Student: The target is a nonstructural protein from unclassified Microviridae, possibly just one domain of it.

Target sequence: MKIKIYATKDTVIGAYMKPFYMHNDMEAQRSFALAMQDENSENRKIAKDLQLYRIGEFDDETGEIKPDCEYLAKGSDYIKSEKGE

Starting nanobody, numbered sequentially along its chain: QVQLVESGGGLVQAGGSLRLSCAASGYTDSIVLVGWFRQAPGKEREGVAAMFMVDDYTLYADSVKGRFTISRDKGKNTVYLQMDSLKPEDTATYYCAALYLDRGGKPSEQWGQGTQVTVSS

Backbone model:
């Protein structure tokens, strides 16, 4: 089974937050989206500065480590736009 | 850059134990996971165990489950492989490897030079 590894980049600080792992990109994007939509979270306030990346894979049968770097989403993609214009 | 140095290999009797160490230095705060791998003569390299640094989640190859334990010392940037109930088929060169992120966020891998484990019958 391949486990995929993800991280959220804070583009203001220029650093990655703690990496996490999921079975696929959809699970990671869902988790990221829920974090952006959490009204009790600071993430919602800085969502425009957060980016989700897939940064690698690990195959738990062969032990293969495979670095990757793929942009998946921006935090503001999951925040409902406020329109009053 | 990350550097990895393995130690703790050697000759041991079947049924015995060894503890391997993988000492990480350099840009160690960016390490995502550390894995242990082995390669016996005439065989392909295979995964043995791995640990994710974020939550110490561990994975093991079926052939070593219940006999090997991966662990770490958070204060020393060192990952260990405790090998118990060793068998002659565990004889191999053992490597540690890391997946890490550089300052620009680029995923990279680094391997140690390997340490020999020989299990005599």
């Amino acid at each position: 089974m391949k486990i995929k590894i993800y991280a959220t980049k804070d583009t203001v600080i220029g650093a990655y937050m703690k990496p996490f792992y999921m079975h696929n990109d959809m699970e990671a994007q869902r988790s990221f989206a829920l974090a952006m939509q959490d009204e009790n979270s600071e993430n919602r306030k800085i969502a425009k500065d957060l980016q989700l990346y897939r940064i690698g894979e690990f195959d738990d049968e062969t032990g293969e480590i495979k670095p990757d770097c793929e942009y998946l989403a921006k935090g503001s993609d999951y925040i409902k736009s406020e329109k009053g214009e | 850059q990350v550097q990895l140095v393995e130690s703790g290999g050697g000759l041991v009797q079947a049924g015995g134990s060894l503890r391997l160490s993988c000492a990480a230095s350099g840009y160690t705060d960016s390490i995502v996971l550390v894995g242990w791998f082995r390669q016996a003569p005439g065989k392909e390299r295979e995964g043995v165990a791995a640990m994710f640094m974020v939550d110490d989640y561990t994975l093991y190859a079926d052939s070593v489950k219940g006999r090997f334990t991966i662990s770490r010392d958070k204060g020393k940037n060192t990952v260990y492989l405790q090998m118990d109930s060793l068998k002659p088929e565990d004889t191999a060169t053992y490597y540690c490897a890391a997946l890490y992120l550089d300052r620009g966020g680029k995923p990279s891998e680094q391997w140690g030079q390997g340490t020999q484990v020989t299990v005599s019958s």

Tutor: All structures and binding effects here are predicted by computation, and none is measured in a laboratory.

Student: The first trial is L33W, in the binder's CDR1. How does it fare?

Tutor: It ranks lower than the starting design, which remains the incumbent. Tryptophan is much bulkier than leucine, but neither design has a reliable placement on the target, so no particular contact can be blamed.

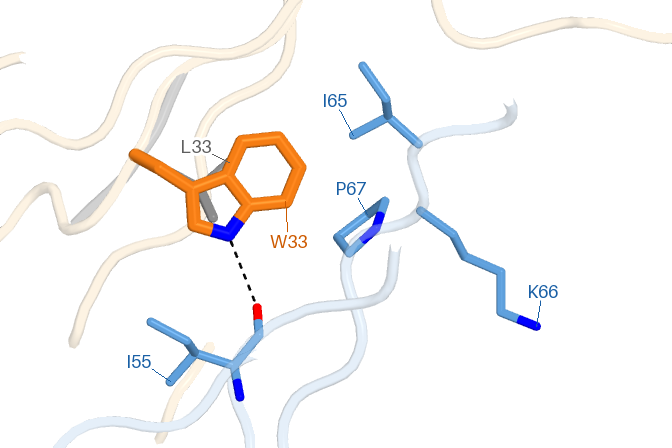
L33W near target Ile55, Ile65 and Pro67, with the old binder laid onto the new pose, the old side chain gray, the new one orange and target residues blue. Only one of the repeated predictions is pictured each time, with dashes for its possible hydrogen bonds; the discussion ignores those that don't recur across predictions.

Student: What about L33P at the same position?

Tutor: Proline also ranks lower. It removes a backbone hydrogen-bond donor and restricts the chain, which might disturb CDR1, though the docking is too uncertain to tell.

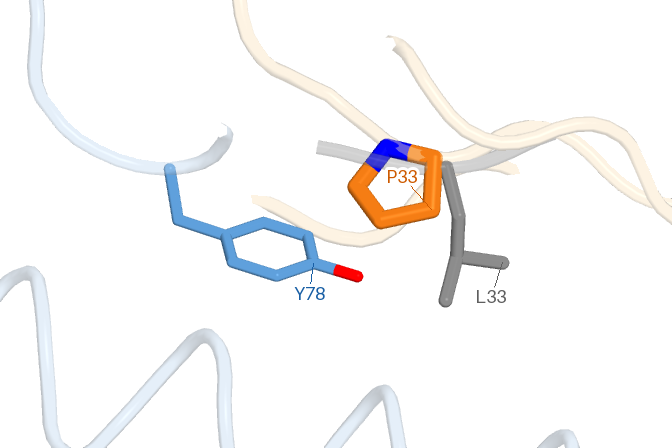
L33P near target Tyr78, with the old binder laid onto the new pose.

Student: Next is A97M, at the base of CDR3.

Tutor: That ranks lower. A long, flexible side chain replaces a methyl group and may be hard to accommodate there. There are no dependable contacts to test that idea against.

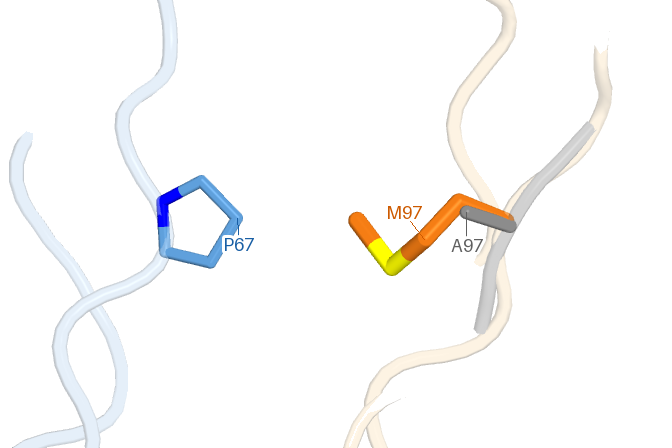
A97M near target Pro67, with the old binder laid onto the new pose.

Student: And L33R?

Tutor: Leu33 stays, because arginine ranks lower. The change puts a positive charge in place of a hydrocarbon side chain, and the binder's position remains unresolved.

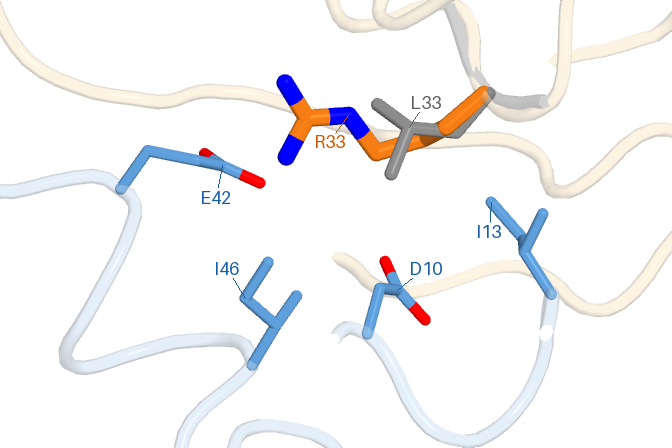
L33R near target Asp10, Ile13, Glu42 and Ile46, with the old binder laid onto the new pose.

Student: What does F52Y do in CDR2?

Tutor: It ranks below the incumbent. Tyrosine keeps the ring and adds a hydroxyl, which can be costly to bury without a partner. With both poses uncertain, that is only a possibility.

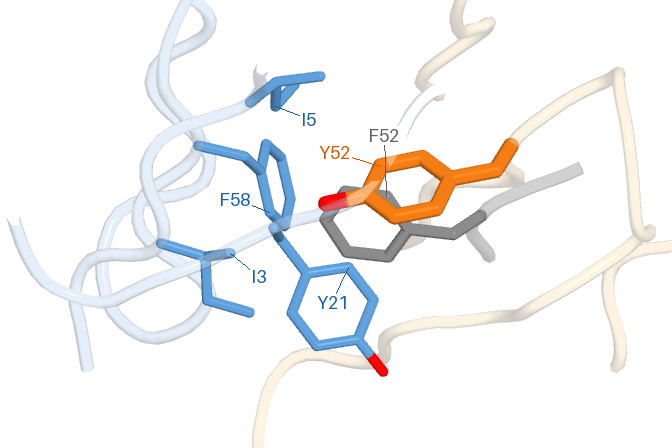
F52Y with target Ile3, Ile5, Tyr21 and Phe58.

Student: How about L59V, also in CDR2?

Tutor: The two rank about level, so the incumbent stays. Shortening this hydrophobic side chain does nothing to settle the binder on the target.

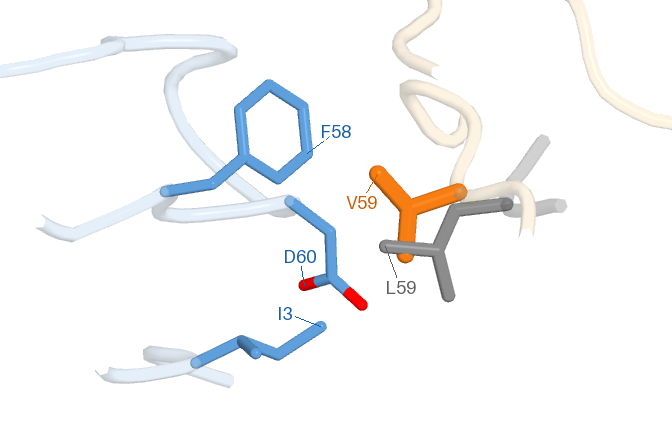
L59V with target Ile3, Phe58 and Asp60.

Student: What happens with P107I in CDR3?

Tutor: The design ranks lower. Isoleucine is nonpolar but lacks the ring that constrains proline's backbone, so the loop may lose some shape. No trustworthy interface appears either way.

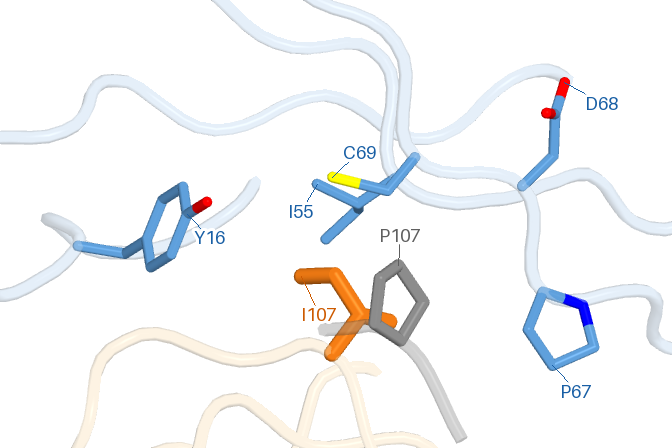
P107I with target Tyr16, Ile55, Pro67, Asp68 and Cys69.

Student: Then comes L33S.

Tutor: Small, polar serine ranks lower, as tryptophan, proline and arginine do. I infer that a medium-sized hydrophobic side chain suits this position, although these unsettled poses cannot show why.

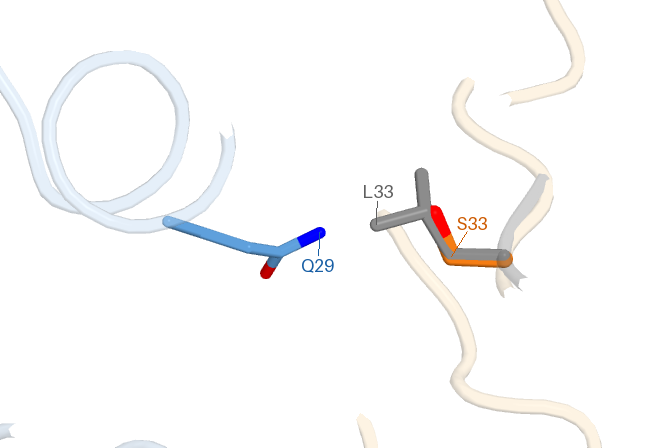
L33S near target Gln29, with the old binder laid onto the new pose.

Student: And its CDR1 neighbour, with V32T?

Tutor: Threonine ranks lower than valine. The shapes are similar, with a hydroxyl replacing a methyl, so polarity may be the cost. Again there are no reliable contacts to explain it.

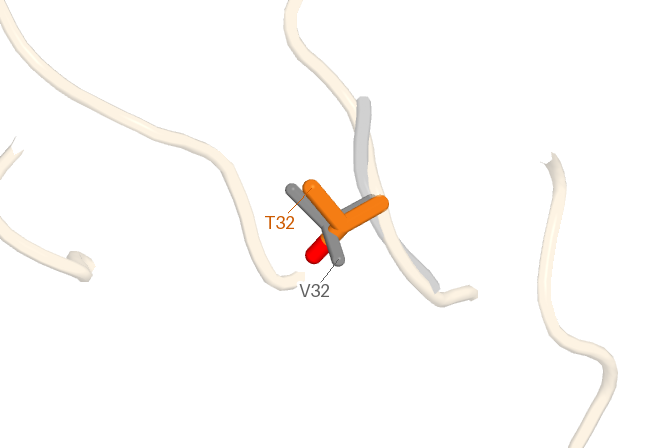
V32T, with the old binder laid onto the new pose and no target residue close enough to draw.

Student: How does L59F compare?

Tutor: It ranks higher and becomes the incumbent. The binder now has a credible predicted pose, with its Phe59 resting against the target's Phe58, on a strand, and Asp60, in a loop. A broad aromatic ring plausibly supplies packing surface that leucine and valine lack.

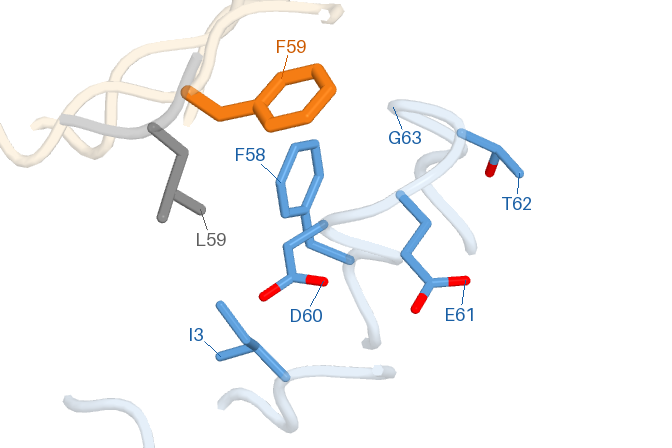
L59F with target Ile3, Phe58, Asp60 and Thr62.

Student: With Phe59 carried forward, what does L99I do in CDR3?

Tutor: It ranks far lower. In the incumbent, the binder's Leu99 nestles against target Ile65 and Pro67, but with isoleucine the whole placement becomes uncertain. The two residues are equal in size, so branching next to the backbone may be what fits poorly.

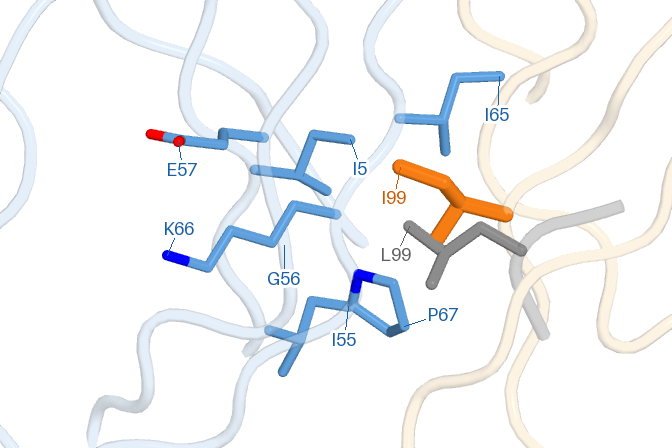
L99I with target Ile5, Ile55, Gly56, Ile65 and Pro67.

Student: And L99T?

Tutor: This too ranks far lower, and the defined pose disappears. Threonine shares isoleucine's early branch and is also shorter and more polar. Together, the two changes suggest that the patch at target Ile65 and Pro67 favors leucine's shape, with hydrophobicity alone being insufficient.

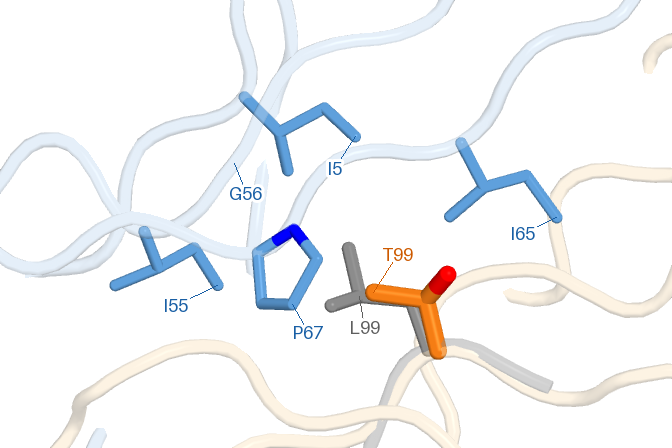
L99T laid onto the earlier design's pose, with target Ile5, Ile55, Ile65 and Pro67.

Student: What does P107I do now that Phe59 is present?

Tutor: It ranks far below the incumbent. The binder's Pro107 lies against target Ile55, Pro67, Asp68 and Cys69, where a strand runs into a loop, while the isoleucine variant has no reliable placement. Proline's compact ring probably both fits this surface and holds CDR3 in shape.

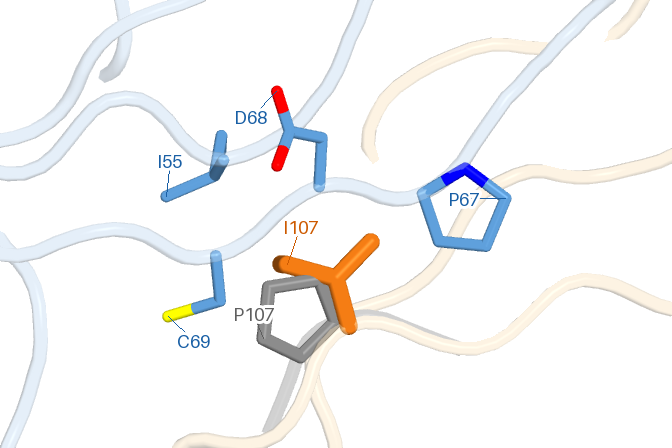
P107I with target Ile55, Pro67, Asp68 and Cys69.

Student: Next is L101W, also in CDR3.

Tutor: Tryptophan ranks far higher, giving a new incumbent. The binder's Leu101 touches target Tyr16 and Ile55, and Trp101 keeps those contacts while reaching Ala7. Its larger ring system seems to cover this hydrophobic strand surface more fully.

Student: Does anything move elsewhere?

Tutor: Yes. The binder's Leu33 now meets target Ile5, and its framework Arg45 hydrogen-bonds to the backbone of target Gly63. Binder Gly47 switches its backbone-to-backbone hydrogen bond from target Thr62 to Asp60, while binder Asp55 loses its hydrogen bond and packing with target Tyr21. The gain may therefore reflect a reseating of the binder as well as the ring's own contacts.

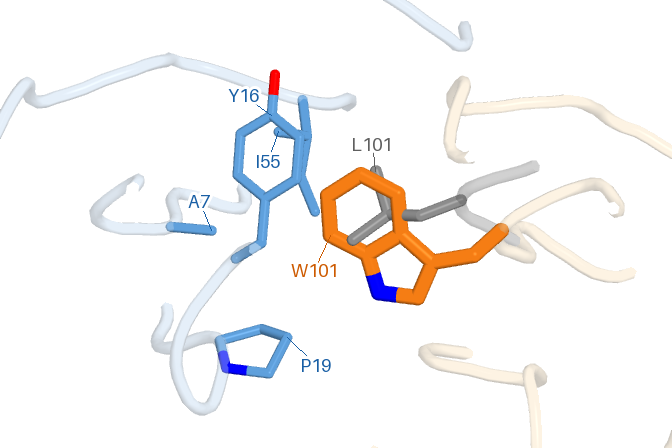
L101W with target Ala7, Tyr16, Pro19 and Ile55.

Student: Keeping Phe59 and Trp101, how does F59R fare?

Tutor: It ranks far lower. In this incumbent, the binder's Phe59 sits against target Met1 and Ile3, and with arginine no dependable pose remains. Those nonpolar partners offer nothing to balance a charge, and they appear better served by an aromatic ring.

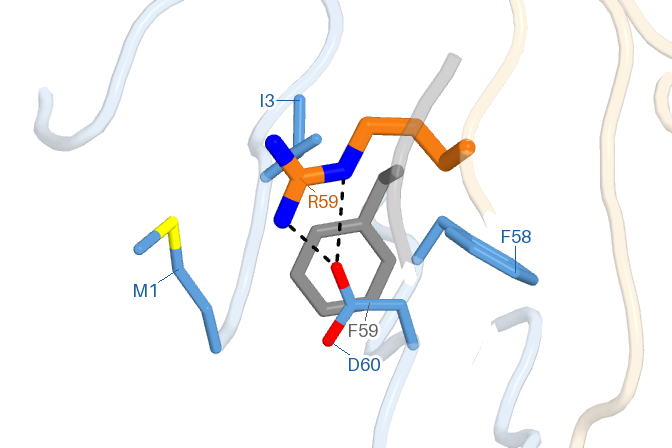
F59R with target Met1, Ile3, Phe58 and Asp60.

Student: What about P107R?

Tutor: The design ranks far lower, so Pro107 stays. Here proline contacts target Ile55, Pro67 and Cys69, whereas arginine leaves the docking unresolved. Since nonpolar isoleucine also ranks lower, losing proline's shape and rigidity is a likelier explanation than charge alone.

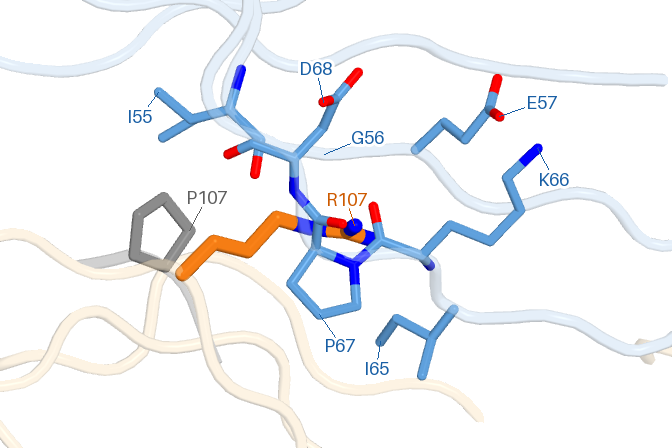
P107R laid onto the earlier design's pose, with target Ile55, Lys66, Pro67 and Asp68.

Student: And A98D, in CDR3?

Tutor: Aspartate ranks far lower. The binder's Ala98 only grazes target Ile65, yet the change costs the design its well-defined pose. So slight a contact hardly explains that. A charge in a cramped, nonpolar spot may disturb the base of the loop.

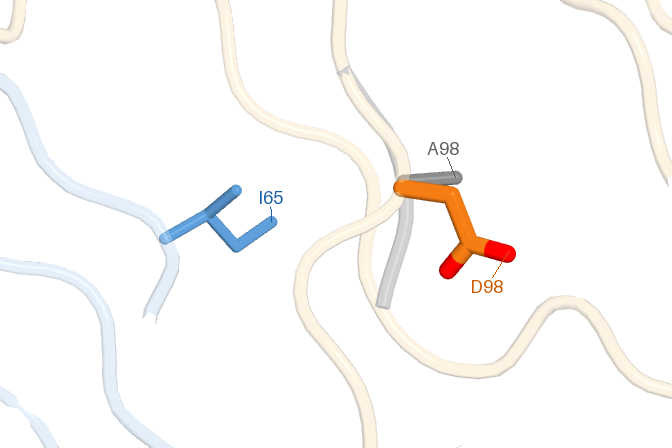
A98D laid onto the earlier design's pose, with target Ile65.

Student: What comes of E109A, further along CDR3?

Tutor: It ranks higher and takes over as the incumbent. The binder's Glu109 lies against target Ile65 and Pro67, while Ala109 touches only Pro67. Removing a carboxylate from beside these hydrophobic residues plausibly outweighs the lost contact.

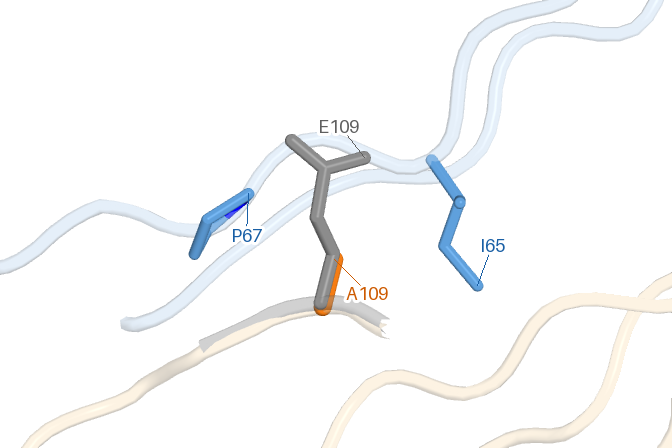
E109A with target Ile65 and Pro67.

Student: Which design is best overall?

Tutor: The one carrying L59F+L101W+E109A. It ranks far higher than the starting design, and its interface is predicted with confidence.

Final sequence: QVQLVESGGGLVQAGGSLRLSCAASGYTDSIVLVGWFRQAPGKEREGVAAMFMVDDYTFYADSVKGRFTISRDKGKNTVYLQMDSLKPEDTATYYCAALYWDRGGKPSAQWGQGTQVTVSS

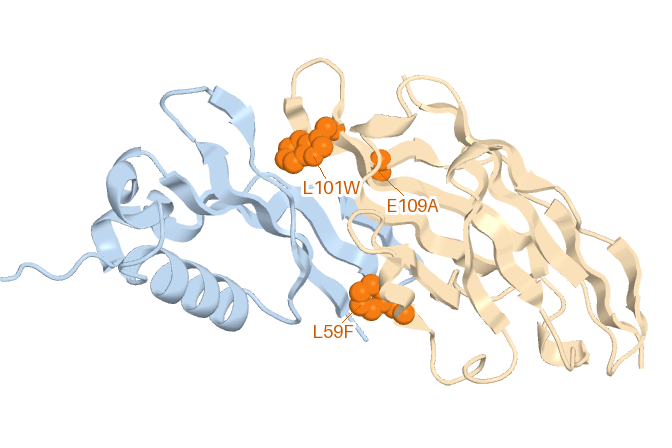
The whole final complex, with the target pale blue, the binder pale orange and the side chains changed by L59F+L101W+E109A as orange spheres.

Student: So what does this target want from a binder?

Tutor: The predictions favor hydrophobic coverage of its strands and the loops beside them. In CDR3, that means leucine at 99 against target Ile5, Gly56, Ile65 and Pro67, and a large aromatic, tryptophan, at 101 against Ala7, Tyr16 and Ile55. Proline suits 107, against target Ile55 and Pro67 through Cys69, and small, uncharged alanine suits 98 and 109.

In CDR2, they favor phenylalanine at 59, which ends up against target Met1, Ile3 and Tyr21. Binder Phe52 covers target Ile5 and Pro19 through Tyr21. In CDR1, Leu33 meets target Ile5, Phe58 and Ile65, and Val32 meets Pro19. The evidence for keeping these last three binder residues is weaker, because it comes from designs with uncertain poses.

The framework also takes part in the model, though no trial tests it. Binder Phe37 and Trp111 both touch target Ile65, while Arg45 and Gly47 hydrogen-bond to the target backbone at Gly63 and Asp60.

The predictions disfavor the charged residues seen at binder positions 59, 98, 107 and 109, early branching at 99, and replacing Pro107. Extra bulk helps at 59 and 101 but not at 33 or 97, so each nonpolar side chain needs to match the shape of its own site.